DUF3168 domain-containing protein: substitutions in an antibody Fv, candidate by candidate

Target, DUF3168 domain-containing protein: MTLQRLKDLLLTITPSVFHYEPPDGQTGSYLVWAEDGESDAVHADGEKVECAITGTIDYFTTTENDPVVKQIETALDSYDGLAWYMNSIQNEKDTGYIHYEWIFEIDGAEEGEDDG

Starting antibody, VH and VL: VH: QVQLQQPGADLVRPGVSVKLSCKASGYTFTGRRMNWVKQRPGQGLEWIGMIRPRLGYTRLSQKFKDKATLTVDKSSSTAYMQLSSPTSEDSAVYYCARPALIIYSLQYWGQGTLVTVSA VL: DIVLTQSPASLTVSLGQRATISCRASKSVTNQAFALMEWYQQKPGQPPKLLIYRASRLASGIPARFSGSGSRTDFTLTINPVEADDVATYYCQQTVQNPATFGGGTKLEIK

Structure prediction before any mutation:
Amino acid sequence: MTLQRLKDLLLTITPSVFHYEPPDGQTGSYLVWAEDGESDAVHADGEKVECAITGTIDYFTTTENDPVVKQIETALDSYDGLAWYMNSIQNEKDTGYIHYEWIFEIDGAEEGEDDG
Amino acid sequence: QVQLQQPGADLVRPGVSVKLSCKASGYTFTGRRMNWVKQRPGQGLEWIGMIRPRLGYTRLSQKFKDKATLTVDKSSSTAYMQLSSPTSEDSAVYYCARPALIIYSLQYWGQGTLVTVSA
Amino acid sequence: DIVLTQSPASLTVSLGQRATISCRASKSVTNQAFALMEWYQQKPGQPPKLLIYRASRLASGIPARFSGSGSRTDFTLTINPVEADDVATYYCQQTVQNPATFGGGTKLEIK
Repeated sequence: MTLQRLKDLLLTITPSVFHYEPPDGQTGSYLVWAEDGESDAVHADGEKVECAITGTIDYFTTTENDPVVKQIETALDSYDGLAWYMNSIQNEKDTGYIHYEWIFEIDGAEEGEDDG
Repeated sequence: QVQLQQPGADLVRPGVSVKLSCKASGYTFTGRRMNWVKQRPGQGLEWIGMIRPRLGYTRLSQKFKDKATLTVDKSSSTAYMQLSSPTSEDSAVYYCARPALIIYSLQYWGQGTLVTVSA
Repeated sequence: DIVLTQSPASLTVSLGQRATISCRASKSVTNQAFALMEWYQQKPGQPPKLLIYRASRLASGIPARFSGSGSRTDFTLTINPVEADDVATYYCQQTVQNPATFGGGTKLEIK
């Protein structure tokens, strides 16, 4: 539910939202999101560190100063319990995309934890 | 039992590019970033860059932009760093390192490859 | 680039005493969410070993006599009590901004 909630939030911004990777031939601006795998250190340490989910959100656009970037950040701010920061902005010479990367952490989150 | 296996040493002639390997095991290779760190003899640690194996996305320190190229082979769970046009300044130990749960905290390190660029 | 200045460059303490190592950043390493400062221990001939992440959180398998504190630009690694196994060089690293720079290191010795 926590990751589904993130996906649903991103879908309010654009329909082009993909988990892990875009389909072959994807054109136009798009979002990719992925959780990090479960931490091996968490199991080796024994206990409790396992409450957080971390991951990345990638936005690819050819539009300079794309207003969607701020819309993504505003949406992430609206998710109580999600912390985030902008990690990188790079021009990808081979594709012409401007690539924005955010890192997120959802504290205390577990899949299916909604009281719905 | 996460392991990052690196060759212990590589002797390199000046100007002849070298490709360093880091073989990963004990985890899903595409689910974690791989970082590279340089340490010259008797000196401190220097971050080179990182690669995200799933997408192939890389970030490099500006200092290494024209020196290092990071790649992966997903089928063999191996990360690579190529050093182009090596000079004596490139003689160092090169580590690969992987974060734990927290994306930038480097929990797992290879043993390092000592690169020696002969004069 | 964010410059990390460690002090002192070397430190000699008696067994059982407290060692305090400082790391100062040229810019804040605290973003909207976290203080992104890590501490590593390195012994000769070995790779670095993660001690502390996010300024104050203890890494897996690290004894509680290691602790970290600080925010924004000023950070401290504390070892209390110092044991013989703690002879090493200690590095801070910030990961808030590329390149993810390291401090110059602090060598700890036991007298």

Every structure and every binding effect described here was computed by structure-based prediction; none was measured.

1. The first candidate carried VH Y57→T in CDR-H2 (numbering runs sequentially along each chain), and it was predicted to be damaging. In the starting antibody, the reference at this point, Y57 hydrogen-bonded to target S88 and Q90 and packed against Q90 and H99. T57 could not be placed with confidence, so none of those contacts can be counted on. Threonine is small and has no aromatic ring, which probably left this polar patch poorly covered. The reference stayed as it was.

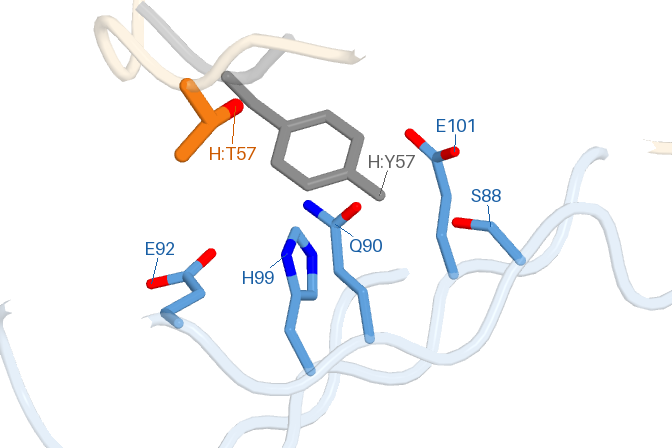
Close-up of VH Y57→T, with the old side chain in gray, the new one in orange and target residues S88, Q90, E92, H99 and E101 in blue. Each close-up shows one of several predicted models, with close polar atoms joined by dashes; only those that persist from model to model count as bonds in the text.

2. Next came VL Q97→D, in CDR-L3. This substitution was predicted to be advantageous, a plain gain, and the candidate became the new reference. The explanation is incomplete, because neither Q97 nor D97 held a steady contact with the target. What did change was the pose, which shifted so that VH Y57 now also packed against target E92. That may have contributed, but the contacts don't show how an aspartate at VL 97 would bring it about.

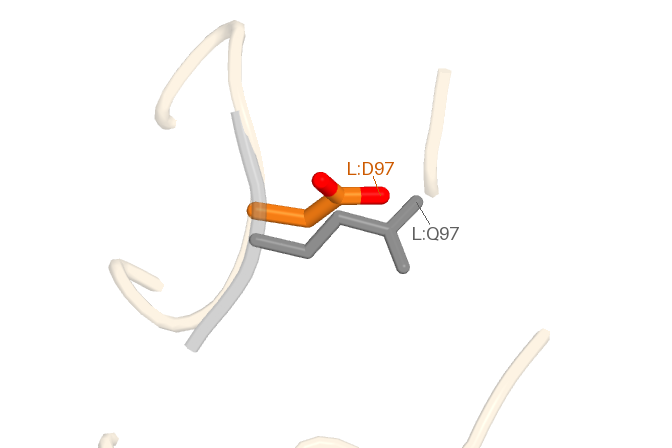
Close-up of VL Q97→D, where no target residue is close enough to be drawn.

3. The third candidate tested VL Q32→M in CDR-L1, for which a large loss was predicted. In the reference, the Q32 side chain hydrogen-bonded to the backbone of target W84 and also packed against that residue. M32 had no reliably predicted placement. Methionine is similar in length to glutamine but cannot make the same hydrogen bond, and that missing polar contact is a likely part of the problem. The reference did not change.

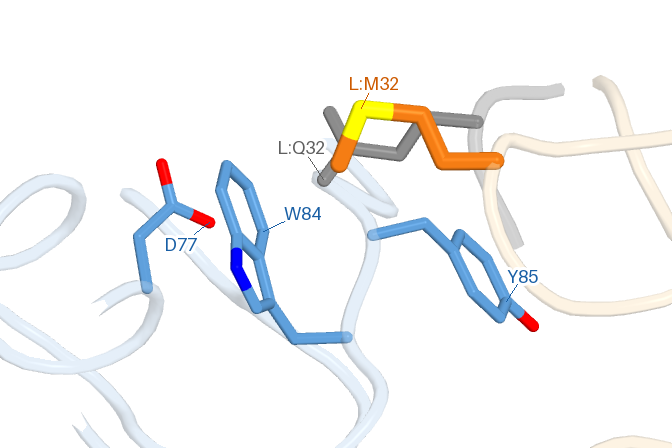
Close-up of VL Q32→M, with target residues D77, W84 and Y85.

4. VL Q32→V put a shorter, branched side chain at the same CDR-L1 position. It too was predicted to destabilize the complex by a large margin, and the reference was kept. The contacts at stake were again the hydrogen bond to the backbone of target W84 and the packing on W84, and again the new side chain could not be positioned with confidence. Like methionine, valine is nonpolar and cannot replace the hydrogen bond, so the same inference covers both results.

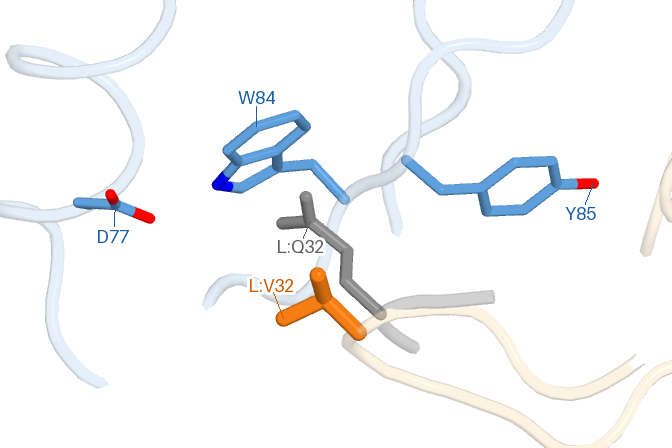
Close-up of VL Q32→V, with target residues D77, W84 and Y85.

5. A third substitution at this position, VL Q32→R, was predicted to stabilize the complex, and the candidate was adopted as the reference. R32 kept the hydrogen bond to the backbone of target W84 and the packing on W84. It added packing on target Y85 and a salt bridge with target D77. The likely reason is charge: arginine is positive, D77 is negative, and the side chain is long enough to reach it without giving up W84.

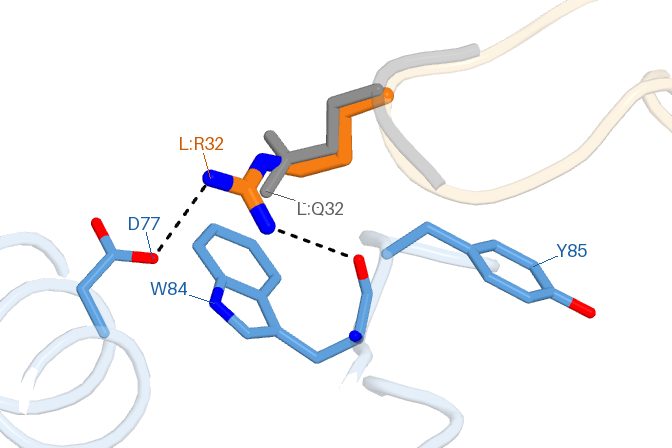
Close-up of VL Q32→R, with target residues D77, W84 and Y85.

6. VL L36→P, also in CDR-L1, brought a predicted loss, so the reference stood. L36 had packed against target Y85, whereas P36 made no steady contact with the target. Nearby, VL F34 lost its packing on target E105. Proline is smaller than leucine and restricts the backbone, so reduced nonpolar coverage of Y85 is a reasonable explanation, perhaps with some disturbance of the loop.

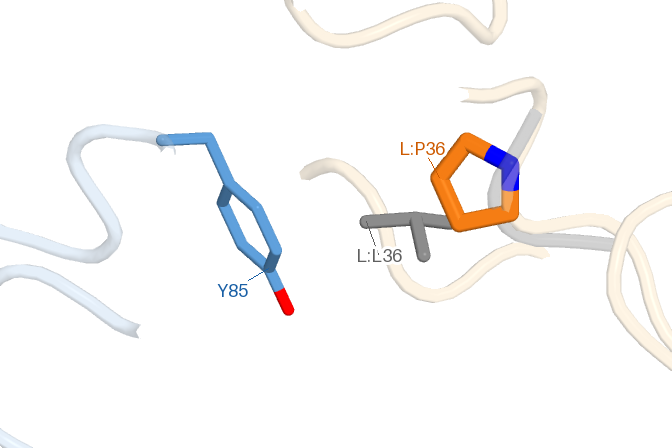
Close-up of VL L36→P, with target residue Y85.

7. With R32 now in the reference, VL R32→K asked whether another positive side chain would serve there. It was predicted to be damaging, and the reference kept its arginine. K32 held the salt bridge with target D77 and still packed on W84, but it lost the hydrogen bond to the W84 backbone and the packing on Y85. VL F34 gained packing on target A83. Charge alone was apparently not enough; arginine's larger polar group seems better able to serve D77 and W84 together.

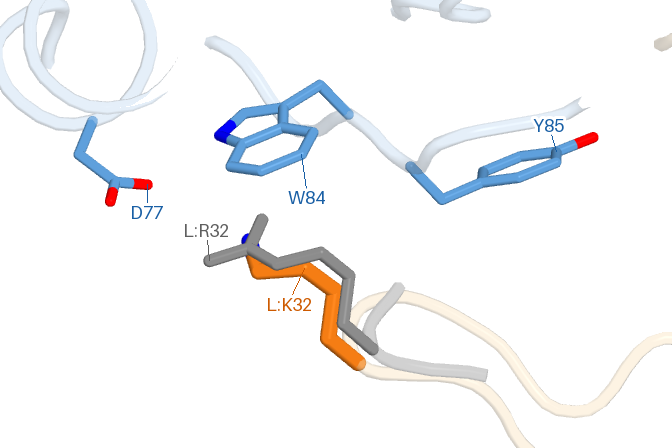
Close-up of VL R32→K, with target residues D77, W84 and Y85.

8. VH R52→Y, in CDR-H2, was predicted to be tolerated, with binding essentially unchanged, and the reference was not replaced. This is surprising on paper, since R52 had formed salt bridges with target D58 and E101 and packed on T56, while Y52 held no steady contact. The pose shifted, however. VH L55 packed on target D58, VH Y57 hydrogen-bonded to E101, and the backbone of VH T58 hydrogen-bonded to Q90. Against that, VH R33 lost a hydrogen bond to T56 and Y57 lost its packing on F60. The new contacts may have offset the lost ones.

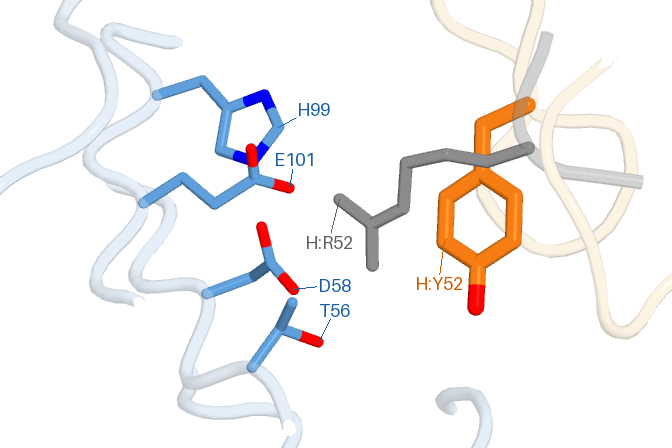
Close-up of VH R52→Y, with target residues T56, D58, H99 and E101.

9. The substitution VH R54→S, two positions along in CDR-H2, was predicted to destabilize the complex, and the reference was retained. R54 had packed against target Y20; S54 made only marginal contact with Y20 and E21. The pose also moved, costing the VH R33 hydrogen bond to T56 and the VH Y57 packing on F60. Serine is much smaller than arginine and uncharged, so it probably covered this edge of the target less well.

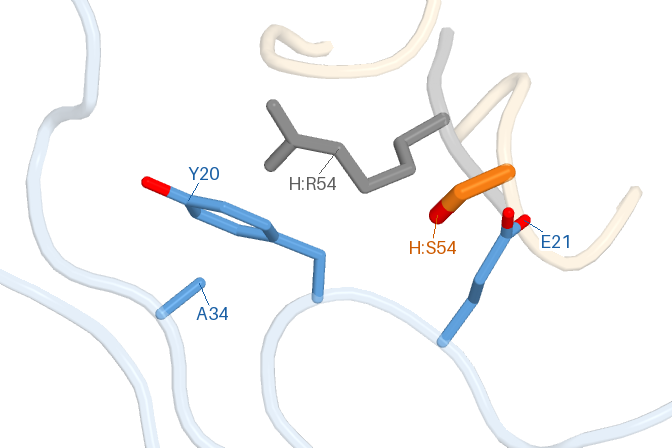
Close-up of VH R54→S, with target residues Y20, E21 and A34.

10. VL L58→F, in CDR-L2, made no appreciable difference in the prediction, and the reference carried on. L58 had been only lightly in contact with target V42, and F58 had no steady contact at all. With so little interaction to begin with, a larger aromatic side chain had little to lose here, and it found nothing new to hold.

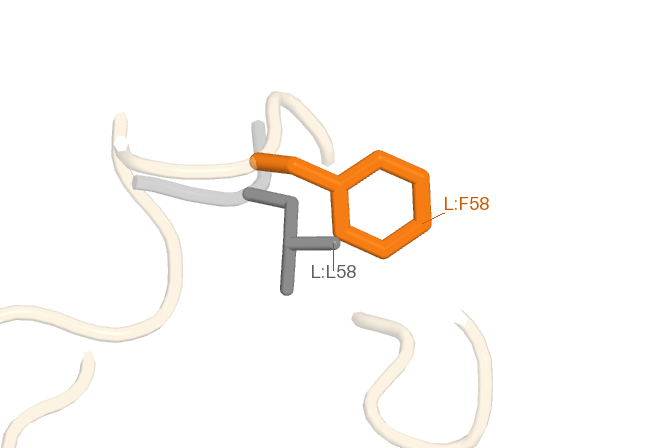
Close-up of VL L58→F, where no target residue is close enough to be drawn.

11. In CDR-H3, VH I102→H was predicted to be advantageous, and this candidate became the reference. I102 had packed on target T54, while H102 touched only target I103, and lightly. Elsewhere, the side chain of VH R32 gained a hydrogen bond to the backbone of target E38. That contact may have helped, but the local change looks like a small loss, so the contacts do not fully account for the gain.

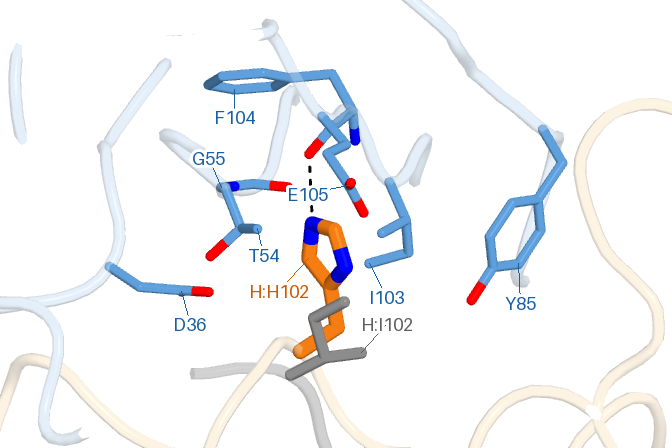
Close-up of VH I102→H, with target residues D36, T54, G55, Y85, I103, F104 and E105.

12. VH R52→K returned to CDR-H2 with the positive charge preserved, yet a large loss was predicted and the reference held. K52 kept both salt bridges, with target D58 and E101, and exchanged packing on T56 for a hydrogen bond to it. Around it, VH L55 gained packing on D58 and VH Y57 a hydrogen bond to E101, while the VH R33 hydrogen bond to T56, the VH R54 packing on E21 and the Y57 packing on F60 disappeared. Those losses may matter, but they don't explain so large an effect.

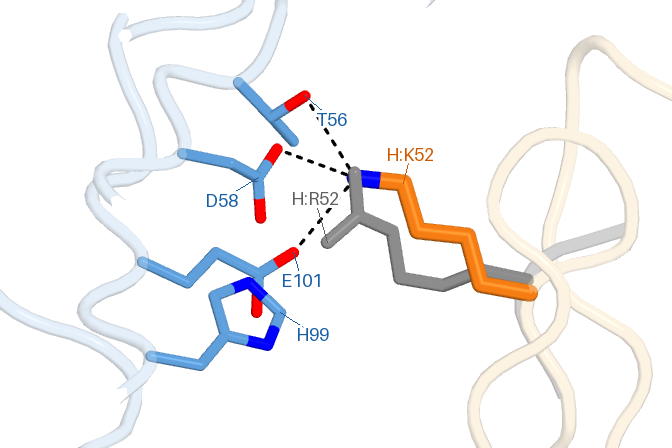
Close-up of VH R52→K, with target residues T56, D58, H99 and E101.

13. The same position then received VH R52→P, which was predicted to be strongly damaging; the reference remained in place. P52 made no steady contact, so both salt bridges and the packing on target T56 were gone. The pose shifted, and VH R32 lost its hydrogen bond to the E38 backbone, while VH R54 and L55 both came away from E21. New contacts, including a salt bridge between VH K74 and E21, did not compensate. Proline's rigidity may have disturbed CDR-H2, which would set it apart from the tolerated tyrosine.

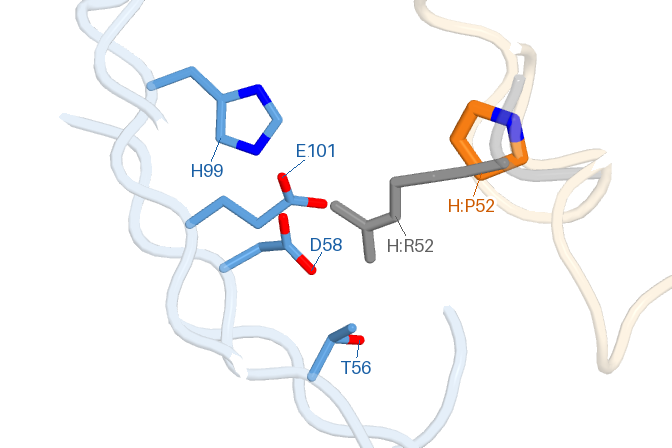
Close-up of VH R52→P, with target residues T56, D58, H99 and E101.

14. VH Y104→N, in CDR-H3, was predicted to be severely destabilizing, and the reference was unchanged. The contacts point the other way: Y104 had no steady target contact in the reference, whereas N104 hydrogen-bonded to target Y85. VL N31 also gained a hydrogen bond to the backbone of M86, and VL F34 packed on W84. The contact picture therefore does not explain this result.

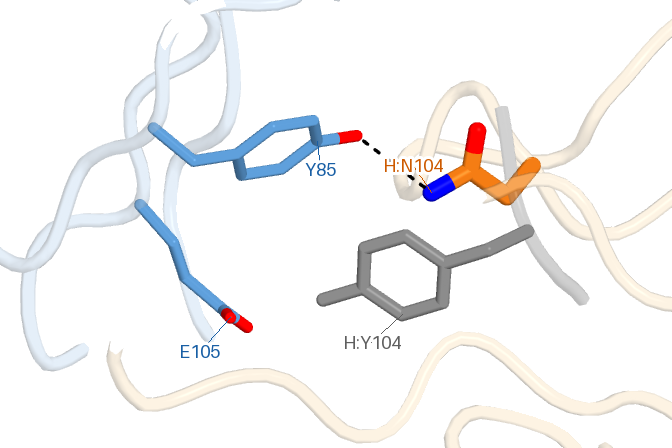
Close-up of VH Y104→N, with target residues Y85 and E105.

15. VH Y108→Q, near the end of CDR-H3, was predicted to be neutral, and the reference continued. Y108 had packed on target D40, and Q108 made no steady contact. VH R32 also lost packing on D36, and VH R98 lost its salt bridge with D40. That these losses cost so little suggests that this corner contributes modestly to predicted binding.

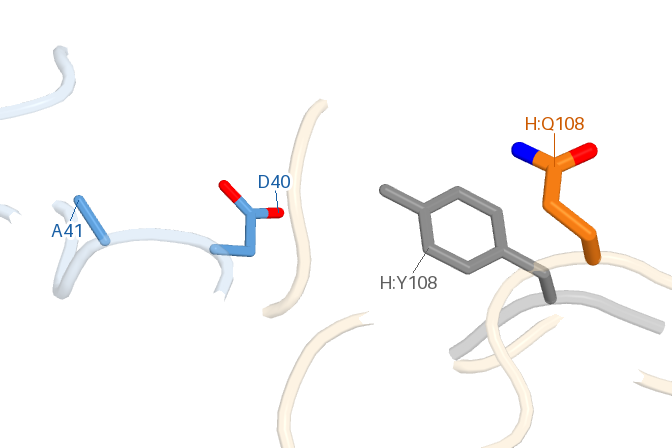
Close-up of VH Y108→Q, with target residues D40 and A41.

16. VH G31→R, in CDR-H1, was a predicted loss, and the reference kept its glycine. G31 had made a backbone-to-backbone hydrogen bond with target G37. R31 instead packed on target E35 and formed a salt bridge with it, but the G37 contact was lost, along with the hydrogen bond from the VH R32 side chain to the E38 backbone. The bulk of arginine probably disturbed a close backbone approach, and the added charge pairing did not make up for it.

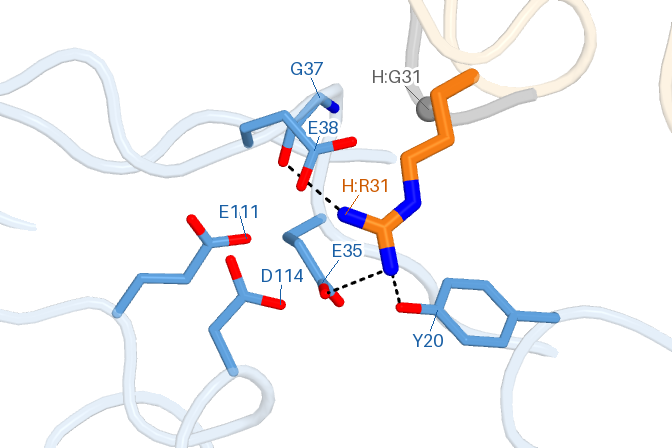
Close-up of VH G31→R, with target residues Y20, E35, G37, E38, E111 and D114.

17. The last candidate, VL N31→V in CDR-L1, was predicted to be tolerated, with no meaningful change, so the reference stood. Both N31 and V31 packed on target Y85, so polarity seems to matter little at this spot. VL F34 gained packing on target W84 and VL R57 a salt bridge with E105, without any clear predicted benefit.

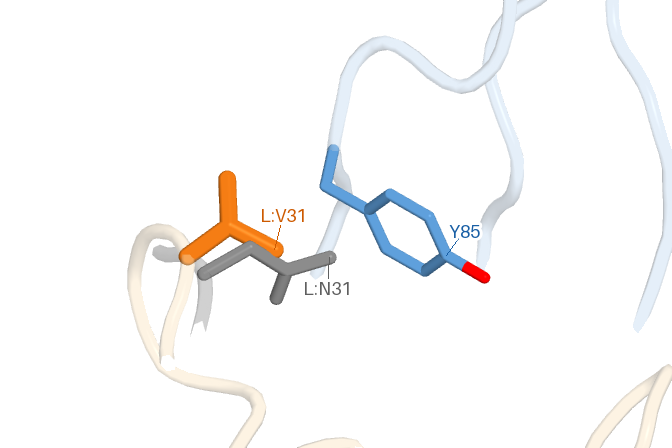
Close-up of VL N31→V, with target residue Y85.

The best design overall therefore combined VL Q97→D, VL Q32→R and VH I102→H, and its predicted gain over the starting antibody was large.

Final antibody, VH and VL: VH: QVQLQQPGADLVRPGVSVKLSCKASGYTFTGRRMNWVKQRPGQGLEWIGMIRPRLGYTRLSQKFKDKATLTVDKSSSTAYMQLSSPTSEDSAVYYCARPALHIYSLQYWGQGTLVTVSA VL: DIVLTQSPASLTVSLGQRATISCRASKSVTNRAFALMEWYQQKPGQPPKLLIYRASRLASGIPARFSGSGSRTDFTLTINPVEADDVATYYCQQTVDNPATFGGGTKLEIK

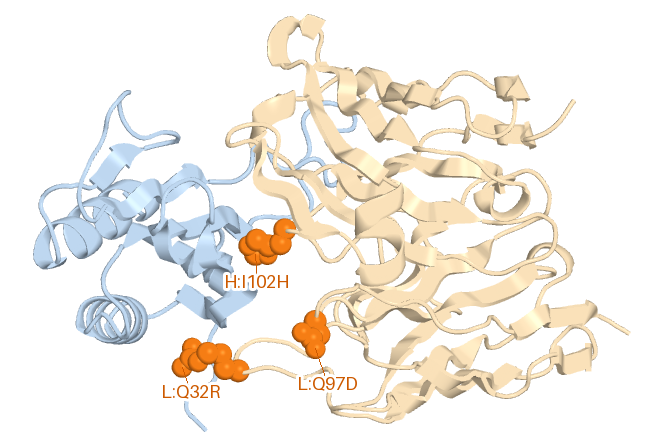
The whole final complex, with the target in pale blue, the binder in pale orange and the side chains that differ from the start shown as orange spheres.

What does this target want from a binder? The surface it presents is rich in acidic residues, and the final model meets them with arginines from both chains. The clearest lesson comes from VL 32, where the predictions favor arginine, which pairs with target D77 while keeping hold of W84. Lysine did less well, glutamine lacked the salt bridge, and nonpolar methionine and valine are best avoided.

On VH, the predictions favor keeping tyrosine at 57 and arginine at 54 over the small side chains tried there. Position 52 resists a simple charge rule: arginine served well and tyrosine was tolerated in an earlier reference, but lysine and proline were both strongly disfavored. Glycine is preferred to arginine at VH 31, where the backbone sits close to target G37, and leucine is preferred to proline at VL 36, where it covers Y85. VH Y104 should also be left alone rather than changed to asparagine, though the contacts don't say why.

Aspartate at VL 97 and histidine at VH 102 were each favored on their own step, but with no clear contact-based reason, so they are weaker guides to general design. VL 31, VL 58 and VH 108 tolerated the single substitution tried at each, which makes them reasonable places to adjust other properties. Above all, the predictions warn against judging a substitution by its new contacts alone: several candidates gained a salt bridge or hydrogen bond and still fared worse.